# Exploring a minibinder for a methyl-accepting transducer domain

The target is a methyl-accepting transducer domain-containing protein from unclassified Desulfosporosinus.

Target sequence: MDVITGIASQTNLLSVNAAIEAARAGDQGRGFAVVAEEVRKLAEQSSMSASQISTLISNIQHETERAVGLMETGKVSNLNPKSKVPITSGSPG

Starting binder: PSLEELASRLRSLSELLQLGIEAFRRGRYDRADEIASDIADELTDAKKLLRAVEMAEAEMASQ

Predicted starting complex, target first:
């Protein structure tokens, strides 16, 4: 997650700089300015999606940890909350 | 997965943007036009990857 967020931020900044340079070139920069704006939008959308996926993964991990504790036949009486018993649903031992 | 590929495409786009900035600073507008074409091609692939990432996000949220 940090990798894509970091590169997206860098890409966004570079796209702004590119648009500035293209604007200074006038007509000669028009085509490049169009694609630079498209890259900026993509970087922003990519950063948003990466952030949302990170949140979803965090929620799934939190729910998985809670569910594993309960699902290991797991009424309170059969599991020690502090137990080192492996719980990957098929721990050999 | 799609996130790693998207990051790779963003990295490539970042590099192309830097080259375009340098081309403008040196007055190489023909080079800048070539770079813009390369960026447009990369954007096509990157947009497909972003759509895949968005679909995966929606699937995860619906679970």
């Amino acid at each position: 997650m940090d990798v894509i967020t970091g590169i997206a931020s860098q890409t966004n900044l570079l796209s702004v700089n590119a648009a500035i340079e293209a604007a200074r070139a006038g007509d000669q920069g028009r085509g490049f300015a169009v694609v630079a704006e498209e890259v900026r939008k993509l970087a922003e959308q990519s950063s948003m999606s990466a952030s949302q996926i990170s949140t979803l993964i965090s929620n799934i991990q939190h729910e998985t940890e809670r569910a594993v504790g309960l699902m290991e036949t797991g009424k309170v009486s059969n599991l020690n909350p502090k137990s080192k018993v492996p719980i990957t649903s098929g721990s050999p031992g | 997965p799609s996130l790693e590929e998207l990051a790779s495409r963003l990295r490539s786009l970042s590099e192309l943007l830097q080259l375009g900035i340098e081309a403008f600073r040196r007055g190489r507008y023909d080079r800048a036009d070539e770079i813009a074409s390369d960026i447009a091609d990369e954007l096509t692939d990157a947009k497909k990857l972003l759509r895949a990432v968005e679909m995966a996000e929606a699937e995860m949220a619906s679970q």

All structures and binding changes here are computed predictions, unconfirmed by measurement.

## 1. L10A and Y29R

Problem: Binder L10 nestles among target I4, I7, A8, L42 and A43, while Y29 meets target A25 and Q28. What follows from L10A with Y29R?

Solution: Predicted affinity decreases sharply, so the starting design remains the running best. A10 only grazes target I7 and T11, and R29 hydrogen-bonds to Q28. Emptying a hydrophobic pocket probably hurts, though either change could contribute.

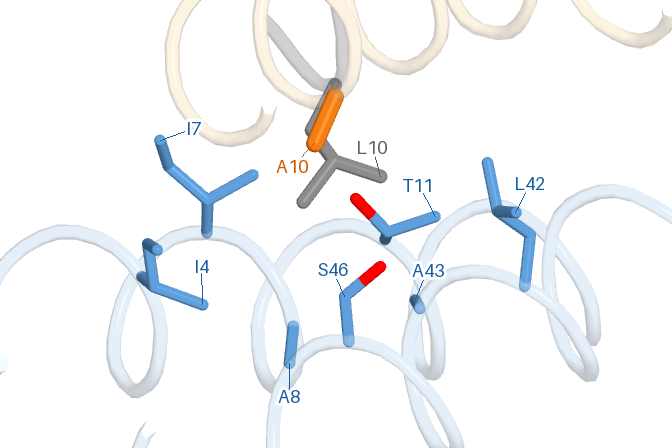
L10A near target I4, I7, A8 and L42, with the old side chain gray, the new one orange and target residues blue. In every panel, a dashed line is a polar contact in that particular model; the text counts only contacts that most of the models share.

## 2. L17I and L43E

Problem: Binder L17 touches target L14, S15, F32, A36 and V39; L43 touches target E38, V39 and L42. How does L17I with L43E fare?

Solution: The modelled interface deteriorates, and the mutant is dropped. I17 loses target S15 and F32. E43 puts negative charge beside target E38, whose salt bridge to binder K47 disappears, suggesting repulsion on top of lost packing.

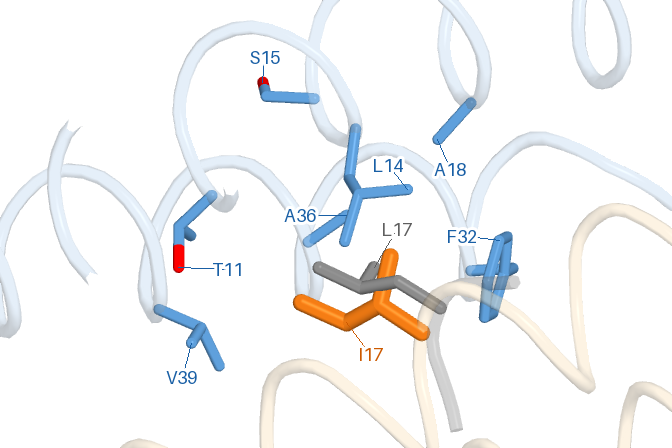
L17I near target L14, S15, F32 and V39.

## 3. F24L and K47R

Problem: Binder F24 lies against target E21, A22, A25, G29 and F32, and K47 pairs with target E38. What do F24L and K47R do?

Solution: Predicted affinity increases, making this the running best. L24 keeps target E21, A22 and F32, R47 preserves the salt bridge, and binder R25 settles against target E21. Leucine may fit more comfortably than the ring, but neither change is isolated.

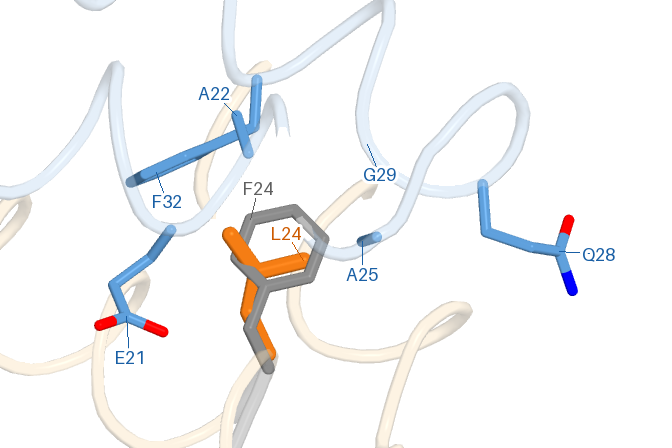
F24L near target E21, A22 and F32.

## 4. V53I and E57S

Problem: Binder V53 skims target S49 and I53. Binder E57 hydrogen-bonds to that serine and touches target Q52 and I53. Do V53I and E57S matter?

Solution: Predicted affinity holds steady, and the running best stays. Binder S57 retains only target I53, which the new isoleucine merely brushes. Binder E54 takes over the bond to target S49, perhaps compensating.

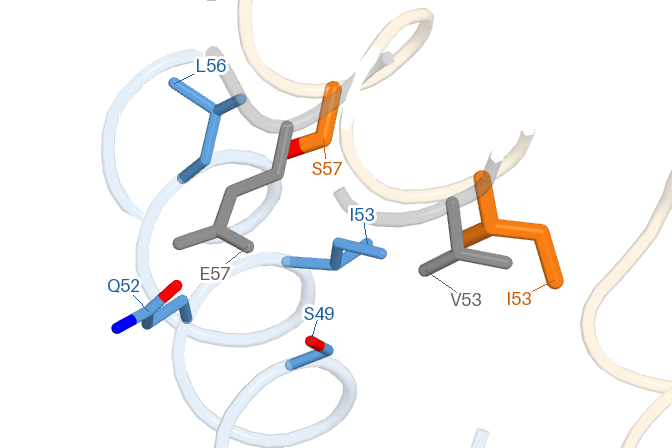
E57S and V53I near target S49, Q52 and I53.

## 5. D33E and A46K

Problem: Binder D33 and A46 make only faint contact with target Q28 and L42, respectively. What happens with D33E and A46K?

Solution: The pair is predicted to destabilize the complex greatly and is discarded. E33 finds no lasting partner. K46 presses against target L42, which binder L50 loses, so a long, charged side chain may intrude on hydrophobic packing.

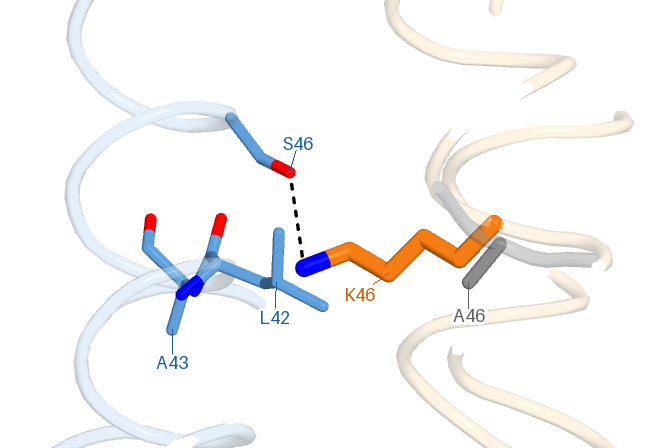
A46K near target L42, A43 and S46.

## 6. A36K and R47S

Problem: Binder A36 rests on target F32, and R47 forms a salt bridge with target E38. What is the effect of A36K with R47S?

Solution: This mutant is expected to reduce affinity and is set aside. K36 spreads across target G31, F32 and V35, but S47 cannot bridge to E38. The lost charge pair is one plausible cause, lysine beside nonpolar residues another.

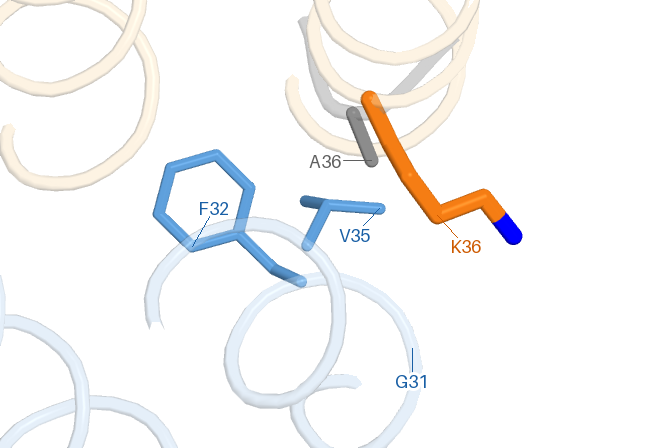
A36K near target G31, F32 and V35.

## 7. S14Q and R47K

Problem: Binder S14 lightly brushes target Q10, T11 and L14, while R47 pairs with target E38. How do S14Q and R47K compare?

Solution: The modelled interface is about as good, so neither change is kept. K47 maintains the bridge. Q14 hydrogen-bonds to target T11 and the I7 backbone, but binder L10 loses its backbone bond to T11, possibly offsetting the gain.

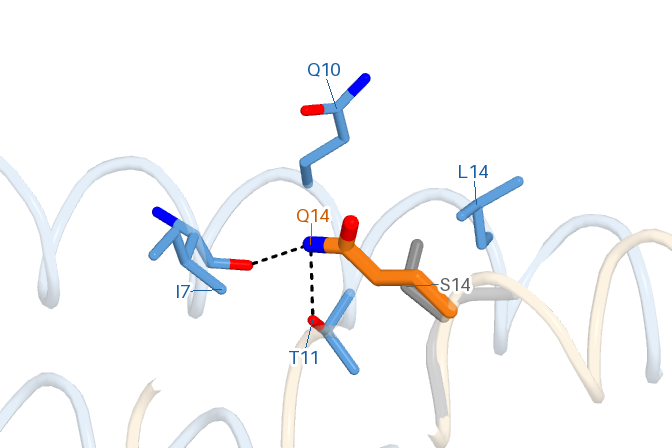
S14Q near target I7, T11 and L14.

## 8. S14Q and I21M

Problem: Binder S14 still just skims target Q10, T11 and L14, and I21 contacts target N17 and A18. What about S14Q with I21M?

Solution: The modelled interface improves, and both changes enter the running best. Q14 makes the same hydrogen bonds as before, while the longer, flexible M21 also reaches target E21. The previous mutant hints that methionine matters, although it is never tested alone.

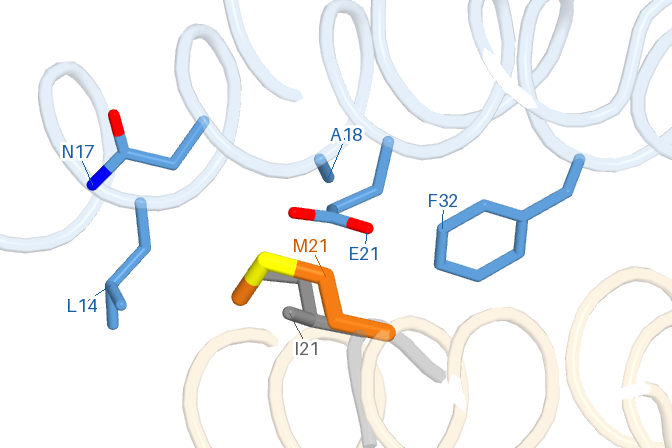
I21M near target N17, A18 and E21.

## 9. L24F and A36G

Problem: Binder L24 touches target E21, A22 and F32, the last shared with binder A36. Where do L24F and A36G lead?

Solution: Predicted affinity decreases; the running best stands. F24 reaches target A25 and G29, but binder R25 loses its bridge to target E21. G36 scarcely meets target F32, and glycine may also loosen the helix.

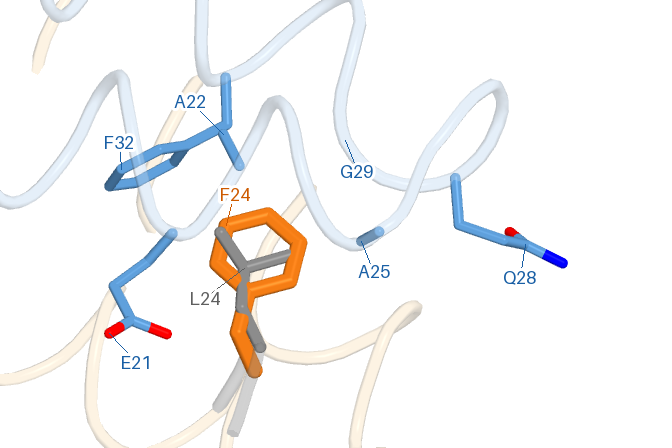
L24F near target A22, A25, G29 and F32.

## 10. T44V and E57K

Problem: Binder T44 has no consistent target contact, whereas E57 touches target Q52 and I53. What comes of T44V and E57K?

Solution: Expected affinity is essentially unchanged, and the mutant is not adopted. V44 stays uninvolved, while K57 keeps both neighbours and hydrogen-bonds to target Q52. With those partners uncharged, either charge seems acceptable.

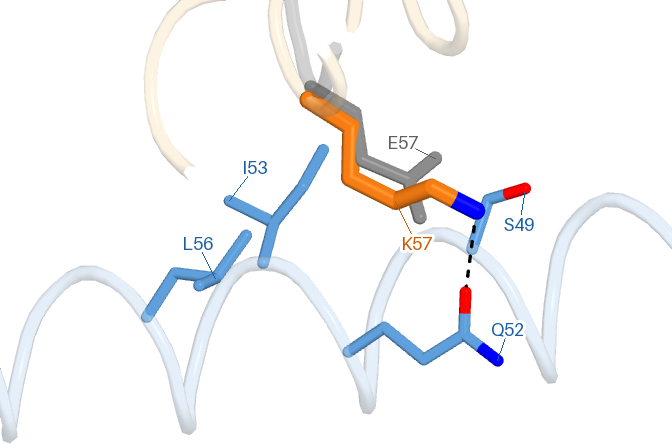
E57K near target Q52 and I53.

## 11. L13I and M60I

Problem: Binder L13 meets target V39, and M60 meets target L56 and I57. How do L13I and M60I perform?

Solution: Predicted stability hardly moves, leaving the running best in place. Binder I13 keeps target V39 and binder I60 keeps L56. Binder L17 loses some packing, yet these similarly hydrophobic replacements appear tolerated.

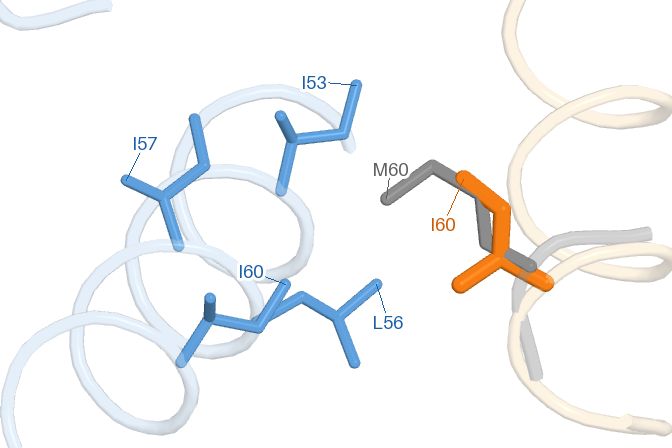
M60I near target L56 and I57.

## 12. G20E and E57D

Problem: Binder G20 is in slight contact with target F32, and E57 touches target Q52 and I53. What do G20E and E57D bring?

Solution: The modelled interface deteriorates badly, and both are dropped. E20 lies against target F32, and D57 loses Q52. Serine at binder position 57 also lost Q52 without evident harm, so an acid against the aromatic ring is the likelier cause.

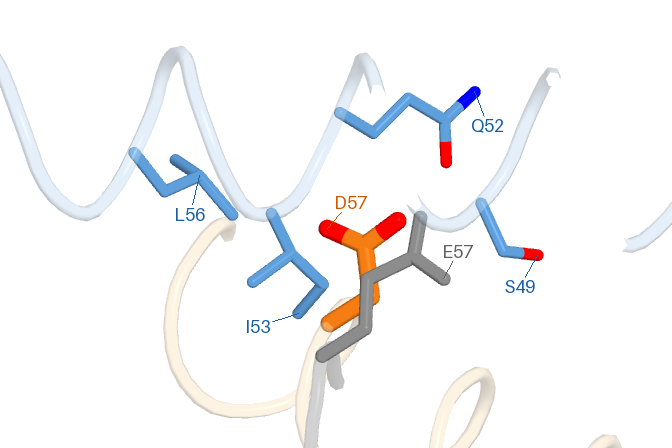
E57D near target Q52 and I53.

## 13. R11T and L50P

Problem: Binder R11 leans on target I7, and L50 on target L42 and Q45. What results from R11T with L50P?

Solution: A large drop in predicted affinity rules this mutant out. T11 in the binder hardly reaches target I7. P50 keeps the old partners and adds target S46 and S49, but proline probably distorts the binder's second helix.

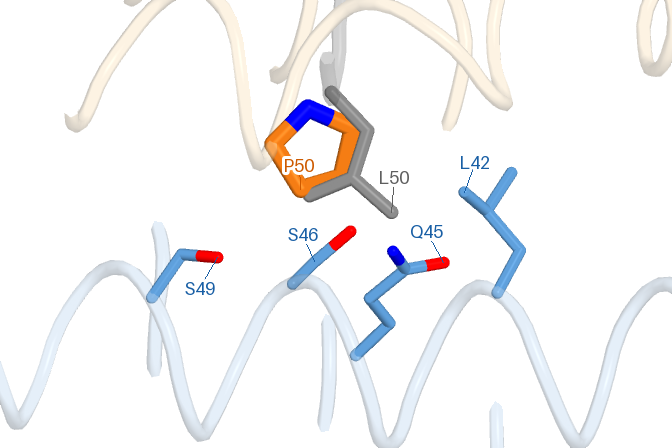
L50P near target L42, Q45, S46 and S49.

## 14. A7Y and R25Q

Problem: Binder A7 sits against target I4, and R25 forms a salt bridge with target E21. How does A7Y with R25Q turn out?

Solution: These changes are expected to reduce affinity strongly and are not kept. Q25 offers only a neutral hydrogen bond to target E21. Y7 covers target V3, I4 and I7, but binder L3 loses target M1 and I53, suggesting that the ring pushes this end away.

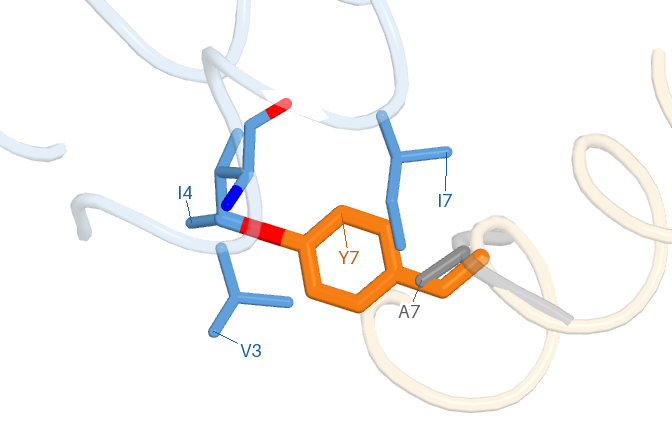
A7Y near target V3, I4 and I7.

## 15. L24F and L43M

Problem: Binder L24 contacts target E21, A22 and F32; L43 contacts target E38, V39 and L42. What does L24F do alongside L43M?

Solution: Predicted affinity falls steeply, so the running best remains. M43 keeps the same partners, while F24 trades target F32 for A25 and G29. As in mutant 9, binder R25 loses its bridge and L17 loses target V39. The shared phenylalanine is suspect, though contacts do not explain the larger drop.

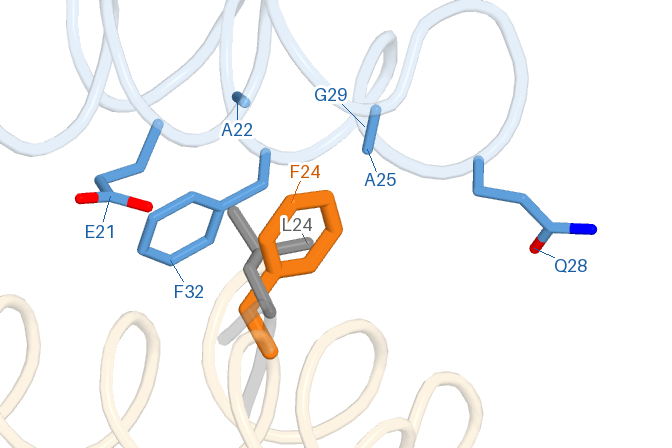
L24F near target E21, A22, A25 and G29.

## 16. L17Y and M60V

Problem: Binder L17 fits among target L14, S15, A36 and V39, and M60 touches target L56 and I57. What follows from L17Y with M60V?

Solution: The pair is predicted to destabilize the complex severely and is discarded. V60 loses target I57, as the tolerated isoleucine did. Y17 adds target T11, A18 and a hydrogen bond to the S15 backbone, but binder Q14 and L10 lose packing, which suggests crowding.

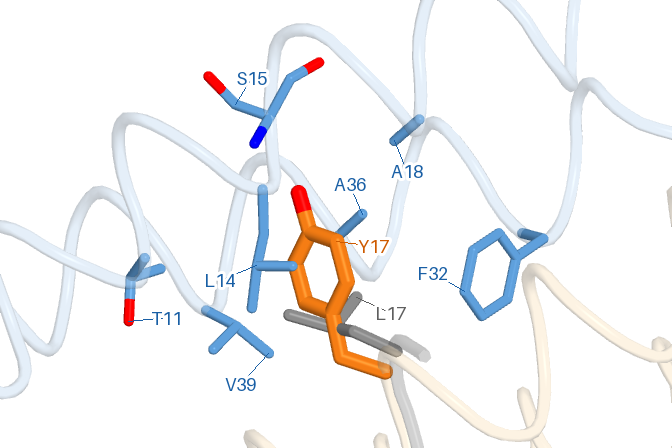
L17Y near target T11, L14, S15 and A18.

## What the predictions favor

The overall best is mutant 8, carrying S14Q, I21M, F24L and K47R. Its interface is confidently modelled, and its predicted affinity is far above that of the start.

Final binder: PSLEELASRLRSLQELLQLGMEALRRGRYDRADEIASDIADELTDARKLLRAVEMAEAEMASQ

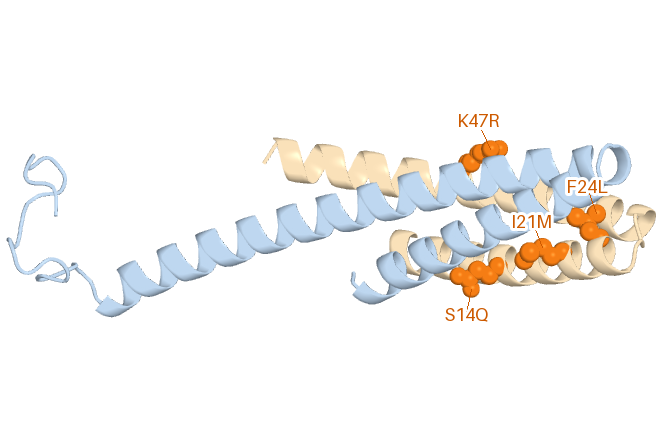
The whole final complex, with the target pale blue, the binder pale orange and side chains that differ from the start as orange spheres.

The predictions favor aliphatic side chains along the target's helices: binder L10 by target I7 and L42, L17 by L14 and V39, L24 by A22 and F32, and L43 and L50 around L42. They also favor binder M21 together with Q14, which hydrogen-bonds to target I7 and T11. Target E21 and E38 suit positive partners at binder positions 25 and 47. Binder positions 7, 20, 36 and 46 appear best kept small, while 44, 53 and 57 seem permissive.

Because changes come in pairs, individual causes remain inferences. The predictions argue against shrinking binder L10, aromatic rings at 7, 17 or 24, acids facing target E38 or F32, and proline within the second helix.